The target is prefoldin subunit alpha.

Target sequence: MEEKQVELRNLTNEIEQLQNQANVHNQNLELLTLSVQEMRQTVETLEELKSTEPGREILLPLGTGSFIKSTLKKNDRVIIGVGAGFSIEKEVDEAKAIVDKRIQETDTALQQTRERLAEISGRLEDITPRWQNLYRELSEGQAGTI

Starting minibinder: MLILFLDEGFTPELLEALRAMMQARDRFRAALRSGDGDILEALRQYRQAMQDFQRVYREARRSR

In silico complex, binder last:
Amino acid sequence: MEEKQVELRNLTNEIEQLQNQANVHNQNLELLTLSVQEMRQTVETLEELKSTEPGREILLPLGTGSFIKSTLKKNDRVIIGVGAGFSIEKEVDEAKAIVDKRIQETDTALQQTRERLAEISGRLEDITPRWQNLYRELSEGQAGTI
Amino acid sequence: MLILFLDEGFTPELLEALRAMMQARDRFRAALRSGDGDILEALRQYRQAMQDFQRVYREARRSR
């Protein structure tokens, strides 16, 4: 009786820890997926910039959903962010290569996060039946006493 | 992110999708800075708005 009560408590704690870990990993998946979406849009924009002649009309955001039309003056170099609030100027092809590498690194992190979630799911599948049997057994014993 | 609209294919739908995406981005960044509100919901809305913009943008390019 006491041994089964301790086992039920330990499994309950493990299930809670696994569920909390899965929640953290799911949040990380959402952040990484957003990051990949942003970087893919940047690559698509860089590709279009390469095919565009100077003098084409562009939209510049003013904020609050407002825009101003401008003209593209020079399109062979871009300023890209490199972290910690810093930006550098690069040729379009070089900037694209930098962003492509970041996409690859982020895809690796996504894969690792999905693998960790699969491990957590597998462990939950392994222990949940034992938890349910112990819970039922101990609950039926208590109901029979009353 | 800077979006370049480089041809005459502007549509009300494309401009609205761009505006919605940028507003969702601003709300997400504001939620991150303040720690107020539902950061995770703001993130999901930004992801959805970006996905919607990308779909509308690709559709507009195909119709040319």

All structures and binding outcomes here are computed predictions, not measurements.

Problem: Going by the predictions, can I order M1G/L32Y/Y57K without worrying about losing binding?

Solution: Yes, binding should improve, and this becomes the baseline. At the binder's tip, G1 gains a backbone hydrogen bond to target E44. On helix 1, Y32 reaches target L31, where leucine had no steady contact. On helix 2, K57 turns a hydrogen bond with target E48 into a salt bridge, a natural fit for an acidic patch. Any of the three could be responsible.

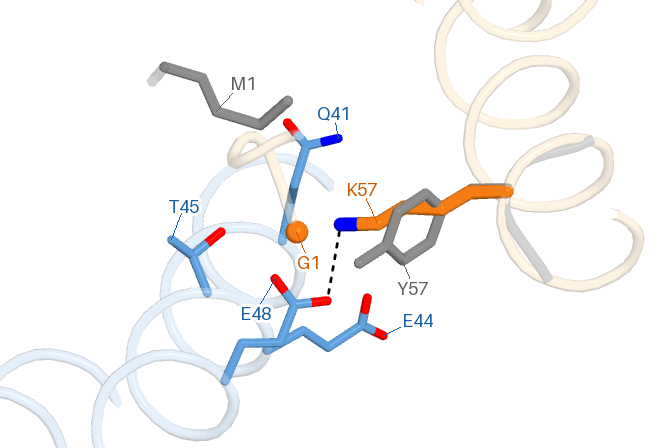
M1G and Y57K near target Q41, E44, T45 and E48, with old side chains gray, new ones orange and target residues blue. The close-ups each come from a single predicted structure, whose polar contacts are dashed; a bond that most other predictions lack is treated as absent in the text.

Problem: Up, down or flat: how does L4I/D7S/M50Y/Q54S affect predicted binding?

Solution: Sharply down, with no reliable pose. In the baseline, the binder's N-terminal loop pairs backbones with a target strand, L4 against target L59, while D7 forms a salt bridge with target R56. M50 lies along target Q37, E38 and Q41, which a rigid tyrosine may struggle to follow.

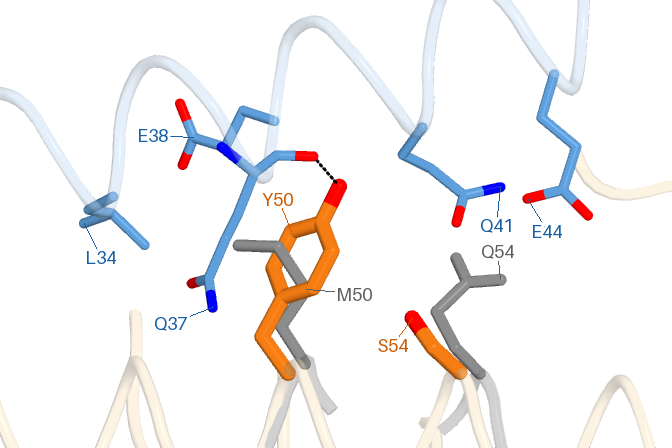
M50Y and Q54S near target L34, Q37, E38, Q41 and E44.

Problem: Should M22Q/L40E/L43H be considered a predicted downgrade from the baseline?

Solution: Yes, a large one, and the binder cannot be placed with confidence. Three hydrophobic contacts turn polar: M22 met target P61, L40 met target Q27, and L43 covered target E30, L31 and L34. Losing that greasy surface is a plausible cause.

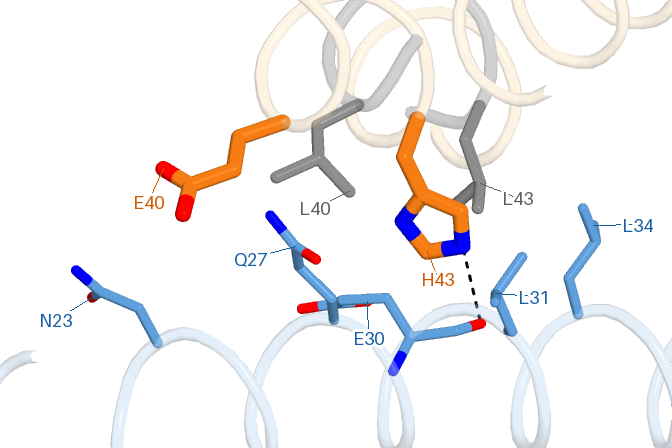
L43H and L40E near target N23, Q27, E30, L31 and L34.

Problem: Is predicted binding preserved in L6P/L40R/Q51R/K57Y?

Solution: No, it's reduced. L6 shared a backbone hydrogen bond with target E57 and touched target L59 and K69. Proline, which lacks a backbone NH, loses these and meets only target I58. Y57 returns to a hydrogen bond with target E48. New salt bridges, from binder R40 to target E30 and binder R58 to target E44, apparently cannot compensate.

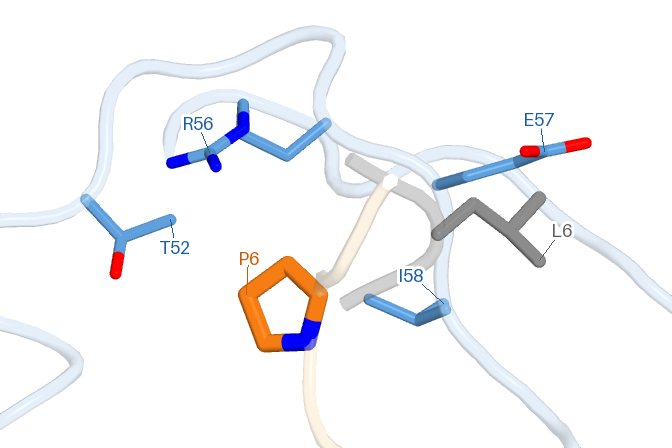
L6P near target T52, R56, E57 and I58.

Problem: How would you describe the expected impact of R19Y/R47Q/Q54Y on binding?

Solution: Strongly negative, most likely, with no dependable pose. On helix 1, R19 hydrogen-bonded to the backbone of target G65. On helix 2, R47 stretched across target T33 and L34, while Q54 sat at the fringe. The replacements may fit these spots poorly, but their effects cannot be separated.

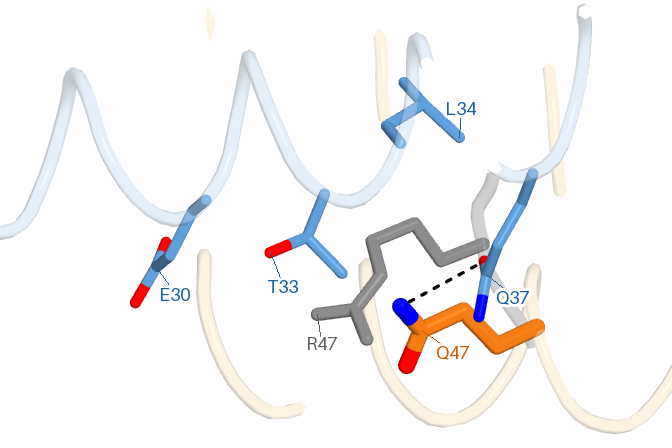
R47Q near target E30, T33, L34 and Q37.

Problem: Do the predictions let me order L2G/L18F/Q45A without fear of losing binding?

Solution: Yes, binding should improve, giving a new baseline. F18 keeps leucine's contact with target F67, now ring against ring. G2 gives up contacts with target Q41 and T45, and binder position 45 stays off the interface. Binder L6, D7 and R19 pick up target I58, R56 and F67 respectively, though L15 loses F67. The aromatic pairing or a resettled loop could explain the gain.

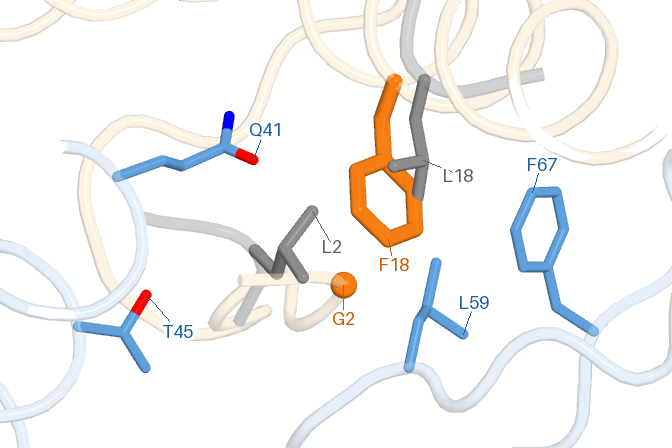
L2G and L18F near target Q41, T45, L59 and F67.

Problem: Does L6N/Q23S/R47L send predicted binding up, down or nowhere?

Solution: It stays about flat, so the baseline stands. N6 keeps the backbone bond to target E57 and adds another hydrogen bond there, but sheds target I58, L59 and K69. S23 lets go of target G65. L47 covers target T33, L34 and Q37, suggesting this spot needs no charge. Gains and losses may cancel.

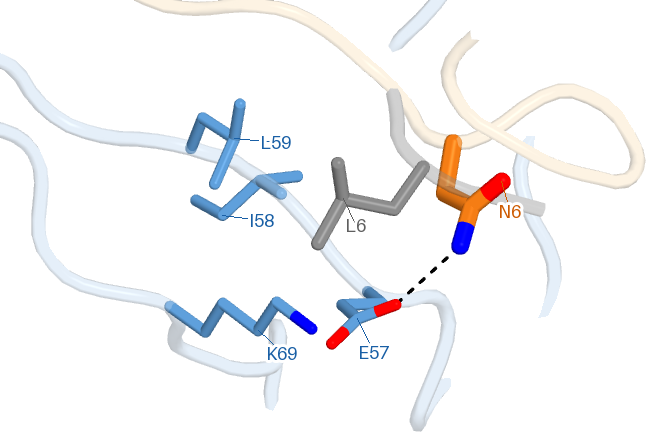
L6N near target E57, I58, L59 and K69.

Problem: Is R44K/Q51E/Q54I modelled as a downgrade?

Solution: No, essentially a lateral move, and it is not kept. On helix 2, K44 loses arginine's salt bridge to target E30, but binder R47 forms one instead, perhaps covering the loss. I54 cannot hydrogen-bond to target E44 as glutamine did, and position 51 only skims target Q37 either way.

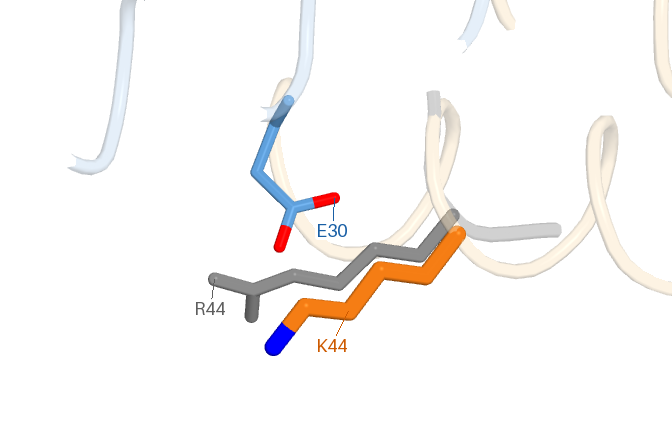
R44K beside target E30.

Problem: Does L40F/R47M preserve predicted binding?

Solution: It is preserved and improved, and both edits join the baseline. L40 reached only target Q27, whereas F40 also spans target E30 and L31. M47 retains arginine's contacts with target T33 and L34 and the backbone hydrogen bond to Q37, while nestling against Q37 too. Both plausibly give this partly hydrophobic helix face better cover.

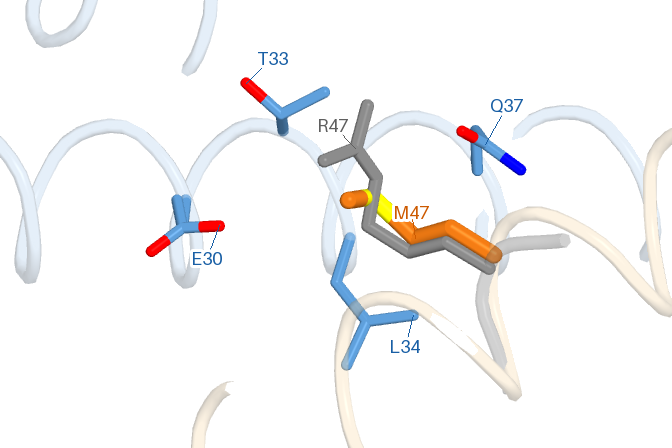
R47M near target E30, T33, L34 and Q37.

Problem: What impact is L4Y/M21L/Y46A expected to have on binding?

Solution: Heavily negative, most likely, and no convincing complex emerges. Binder Y46 rested on target L34 and E38 and hydrogen-bonded to E38, a double job alanine cannot do. Y4 also brings a bulky ring to the pairing with target L59. M21 had only grazed target Q41.

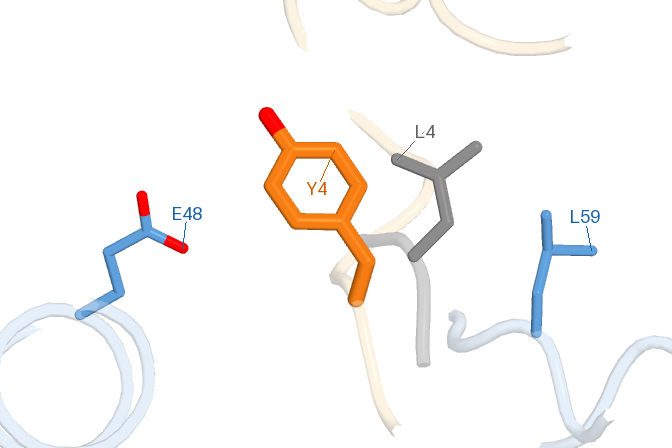
L4Y near target E48 and L59.

Problem: Can I order L4F/R19H and expect binding to hold?

Solution: No, binding likely drops a long way. F4 keeps the backbone bond to target L59, but its side chain trades L59 for target F67. H19 loses F67 and the hydrogen bond to target G65. Binder I3 slips off target L60, and F5 off target E48 and L49, suggesting that the loop is displaced.

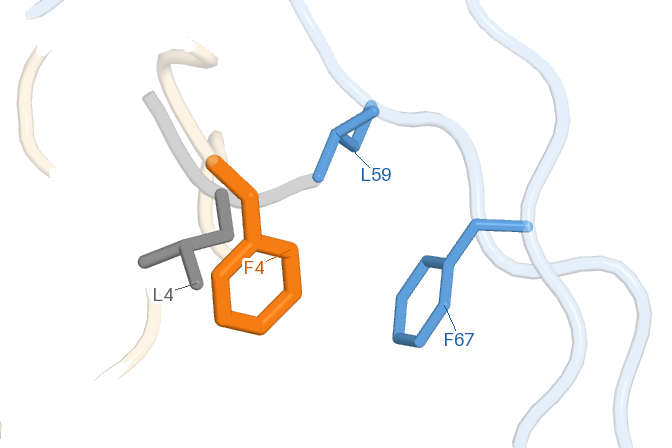
L4F near target L59 and F67.

Problem: Up, down or flat: where does G1M/L6V/F40R/L43A take predicted binding?

Solution: Down. V6 retains leucine's partners, so the cost probably lies elsewhere. A43 hardly reaches target L31 and L34, and R40 gives up target L31 while gaining a salt bridge to E30. M1 loses a backbone hydrogen bond to target Q41. Charge pairing seems a poor substitute for covering the target's leucines.

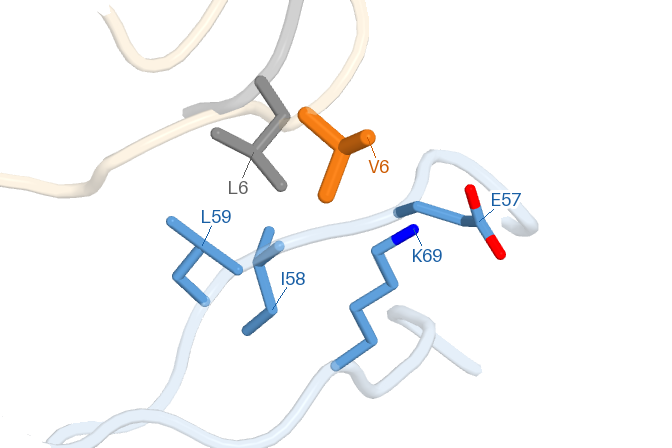
L6V near target E57, I58, L59 and K69.

Problem: Should we count L4F/F5K/L6F/F18L as a predicted downgrade?

Solution: Yes, a severe one, leaving no trustworthy pose. Binder F5 sat among target T45, E48, L49, R56 and I58, and a charged lysine probably suits the hydrophobic part of that niche badly. Both neighbors in the backbone pairing grow bulkier too, and position 18 loses its ring beside target F67.

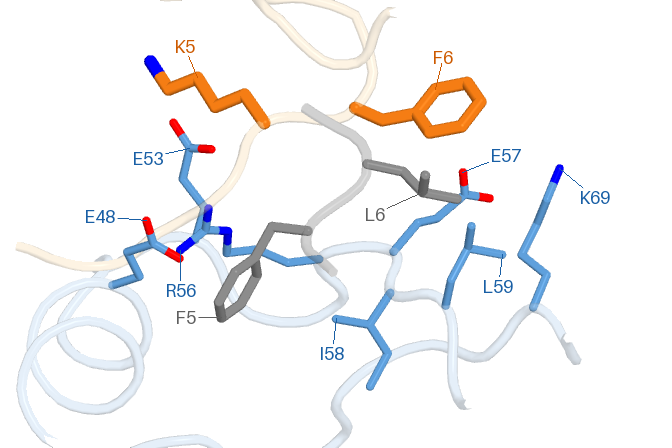
L6F and F5K near target E48, R56, E57, I58, L59 and K69.

Problem: Is modelled binding preserved in R33A/A42L/Q51R?

Solution: Yes, essentially preserved, and the baseline stays. Binder positions 33 and 42 have no steady target contact before or after, and position 51 still just brushes target Q37. A new salt bridge from binder R29 to target E38 brings no clear benefit.

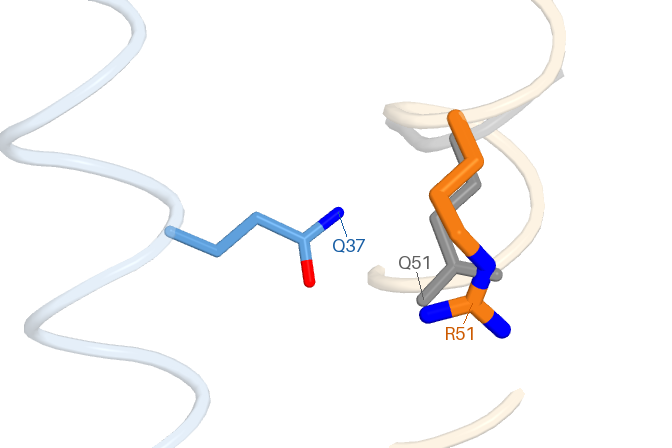
Q51R beside target Q37.

Problem: How would you describe the predicted effect of G9S/L15F/Q23E/Q54R on binding?

Solution: Positive, most likely, and the baseline takes all four. On helix 1, F15 touches both target L59 and F67, where leucine met only F67. R54 turns a hydrogen bond with target E44 into a salt bridge. S9 and E23 make no steady contact. Wider hydrophobic cover and charge pairing may outweigh losing binder D7's bridge to target R56 and binder R19's bond to target G65.

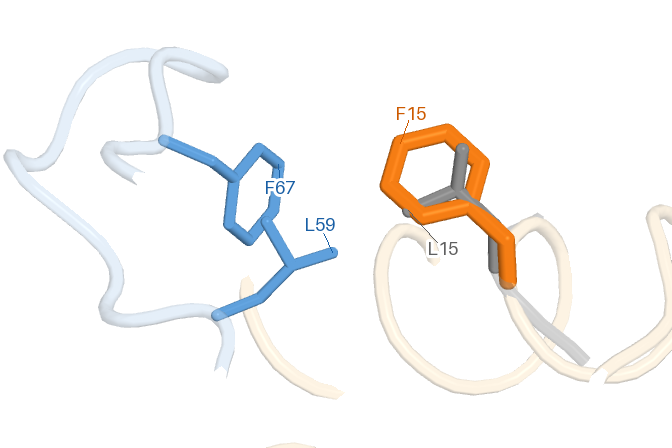
L15F near target L59 and F67.

Problem: Going by the predictions, can I order G2A/F18M/L43I without losing binding?

Solution: No, binding likely falls steeply, and the contacts explain little of it. A2 loses only faint contacts, M18 touches target L59 and F67, and I43 keeps leucine's partners, although binder F40 slips off target L31. Side-chain shape may matter even when the neighbors stay the same.

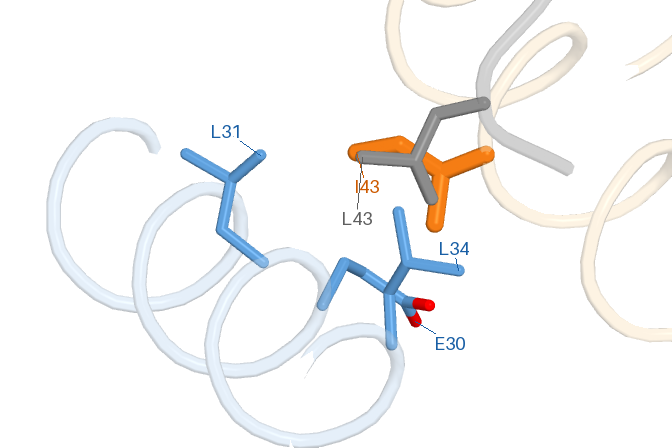
L43I near target E30, L31 and L34.

Problem: Is predicted binding up, down or flat with L6N/F18I/D26L/Y46L?

Solution: Far down. L46 keeps target L34 but loses both the contact and the hydrogen bond with target E38. I18 still meets target F67, without a ring, and L26 sits clear of the target. N6 loses target I58 and K69, but L6N was tolerated earlier, so suspicion falls more on positions 46 and 18.

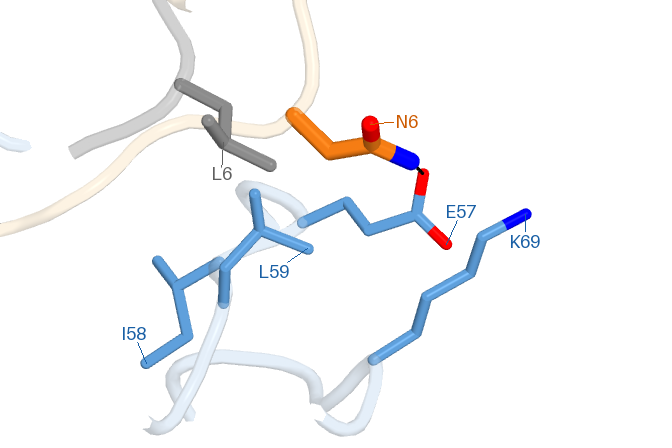
L6N near target E57, I58, L59 and K69.

Problem: Do the predictions make F18H/Y46V/M50Q a downgrade?

Solution: Yes, a major one, with no credible pose. A more polar ring replaces the one facing target F67, valine cannot supply tyrosine's hydrogen bond to target E38, and glutamine makes the contact along target Q37, E38 and Q41 more polar. All three may contribute.

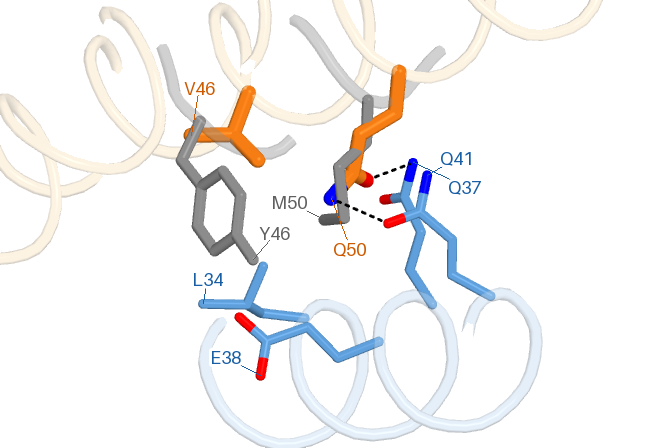
M50Q and Y46V near target L34, Q37, E38 and Q41.

The best design is the baseline from round 15, which also carries the edits of rounds 1, 6 and 9. It has a confidently modelled interface and is predicted to bind far better than the start.

Final sequence: GGILFLDESFTPELFEAFRAMMEARDRFRAAYRSGDGDIFEALRAYMQAMQDFRRVKREARRSR

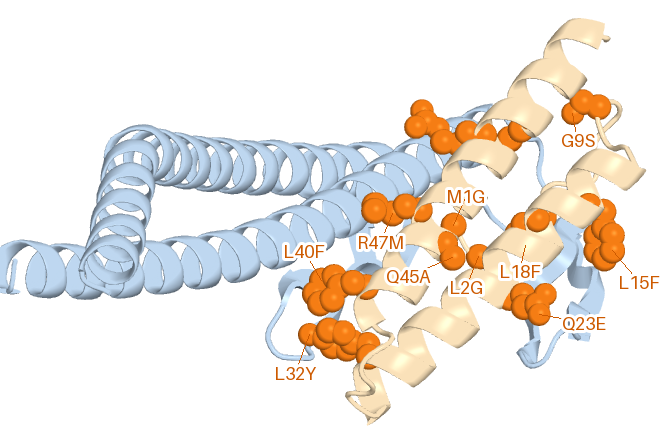
The final complex, with the target pale blue, the binder pale orange and side chains that differ from the start as orange spheres.

Since edits always came in groups, what this target wants at each position is an inference. The predictions favor an N-terminal loop that pairs backbones with the target strand at E57 and L59, using binder L4 and L6, with F5 tucked against target L49, I58 and L72. Every variant that replaced L4 fared far worse. Position 6 seems more forgiving, though proline breaks the pairing.

On helix 1, they favor hydrophobic cover for target L59, P61 and F67, supplied by binder F15, F18 and M22, with R19 alongside. On helix 2, binder F40, L43 and M47 cover the patch around target L31 and L34, Y46 adds a hydrogen bond to target E38, and flexible M50 follows target Q37 to Q41. Positive residues suit the surrounding glutamates: binder R44 for target E30, R54 for target E44, and K57 and R61 for target E48.

The predictions argue against polar or charged replacements at binder positions 5, 18, 22, 40, 43 and 50, against shrinking Y46, and against trading hydrophobic cover for a salt bridge. Even conservative swaps at L4 and L43 look risky, while positions 33, 42 and 51 appear to leave room for change.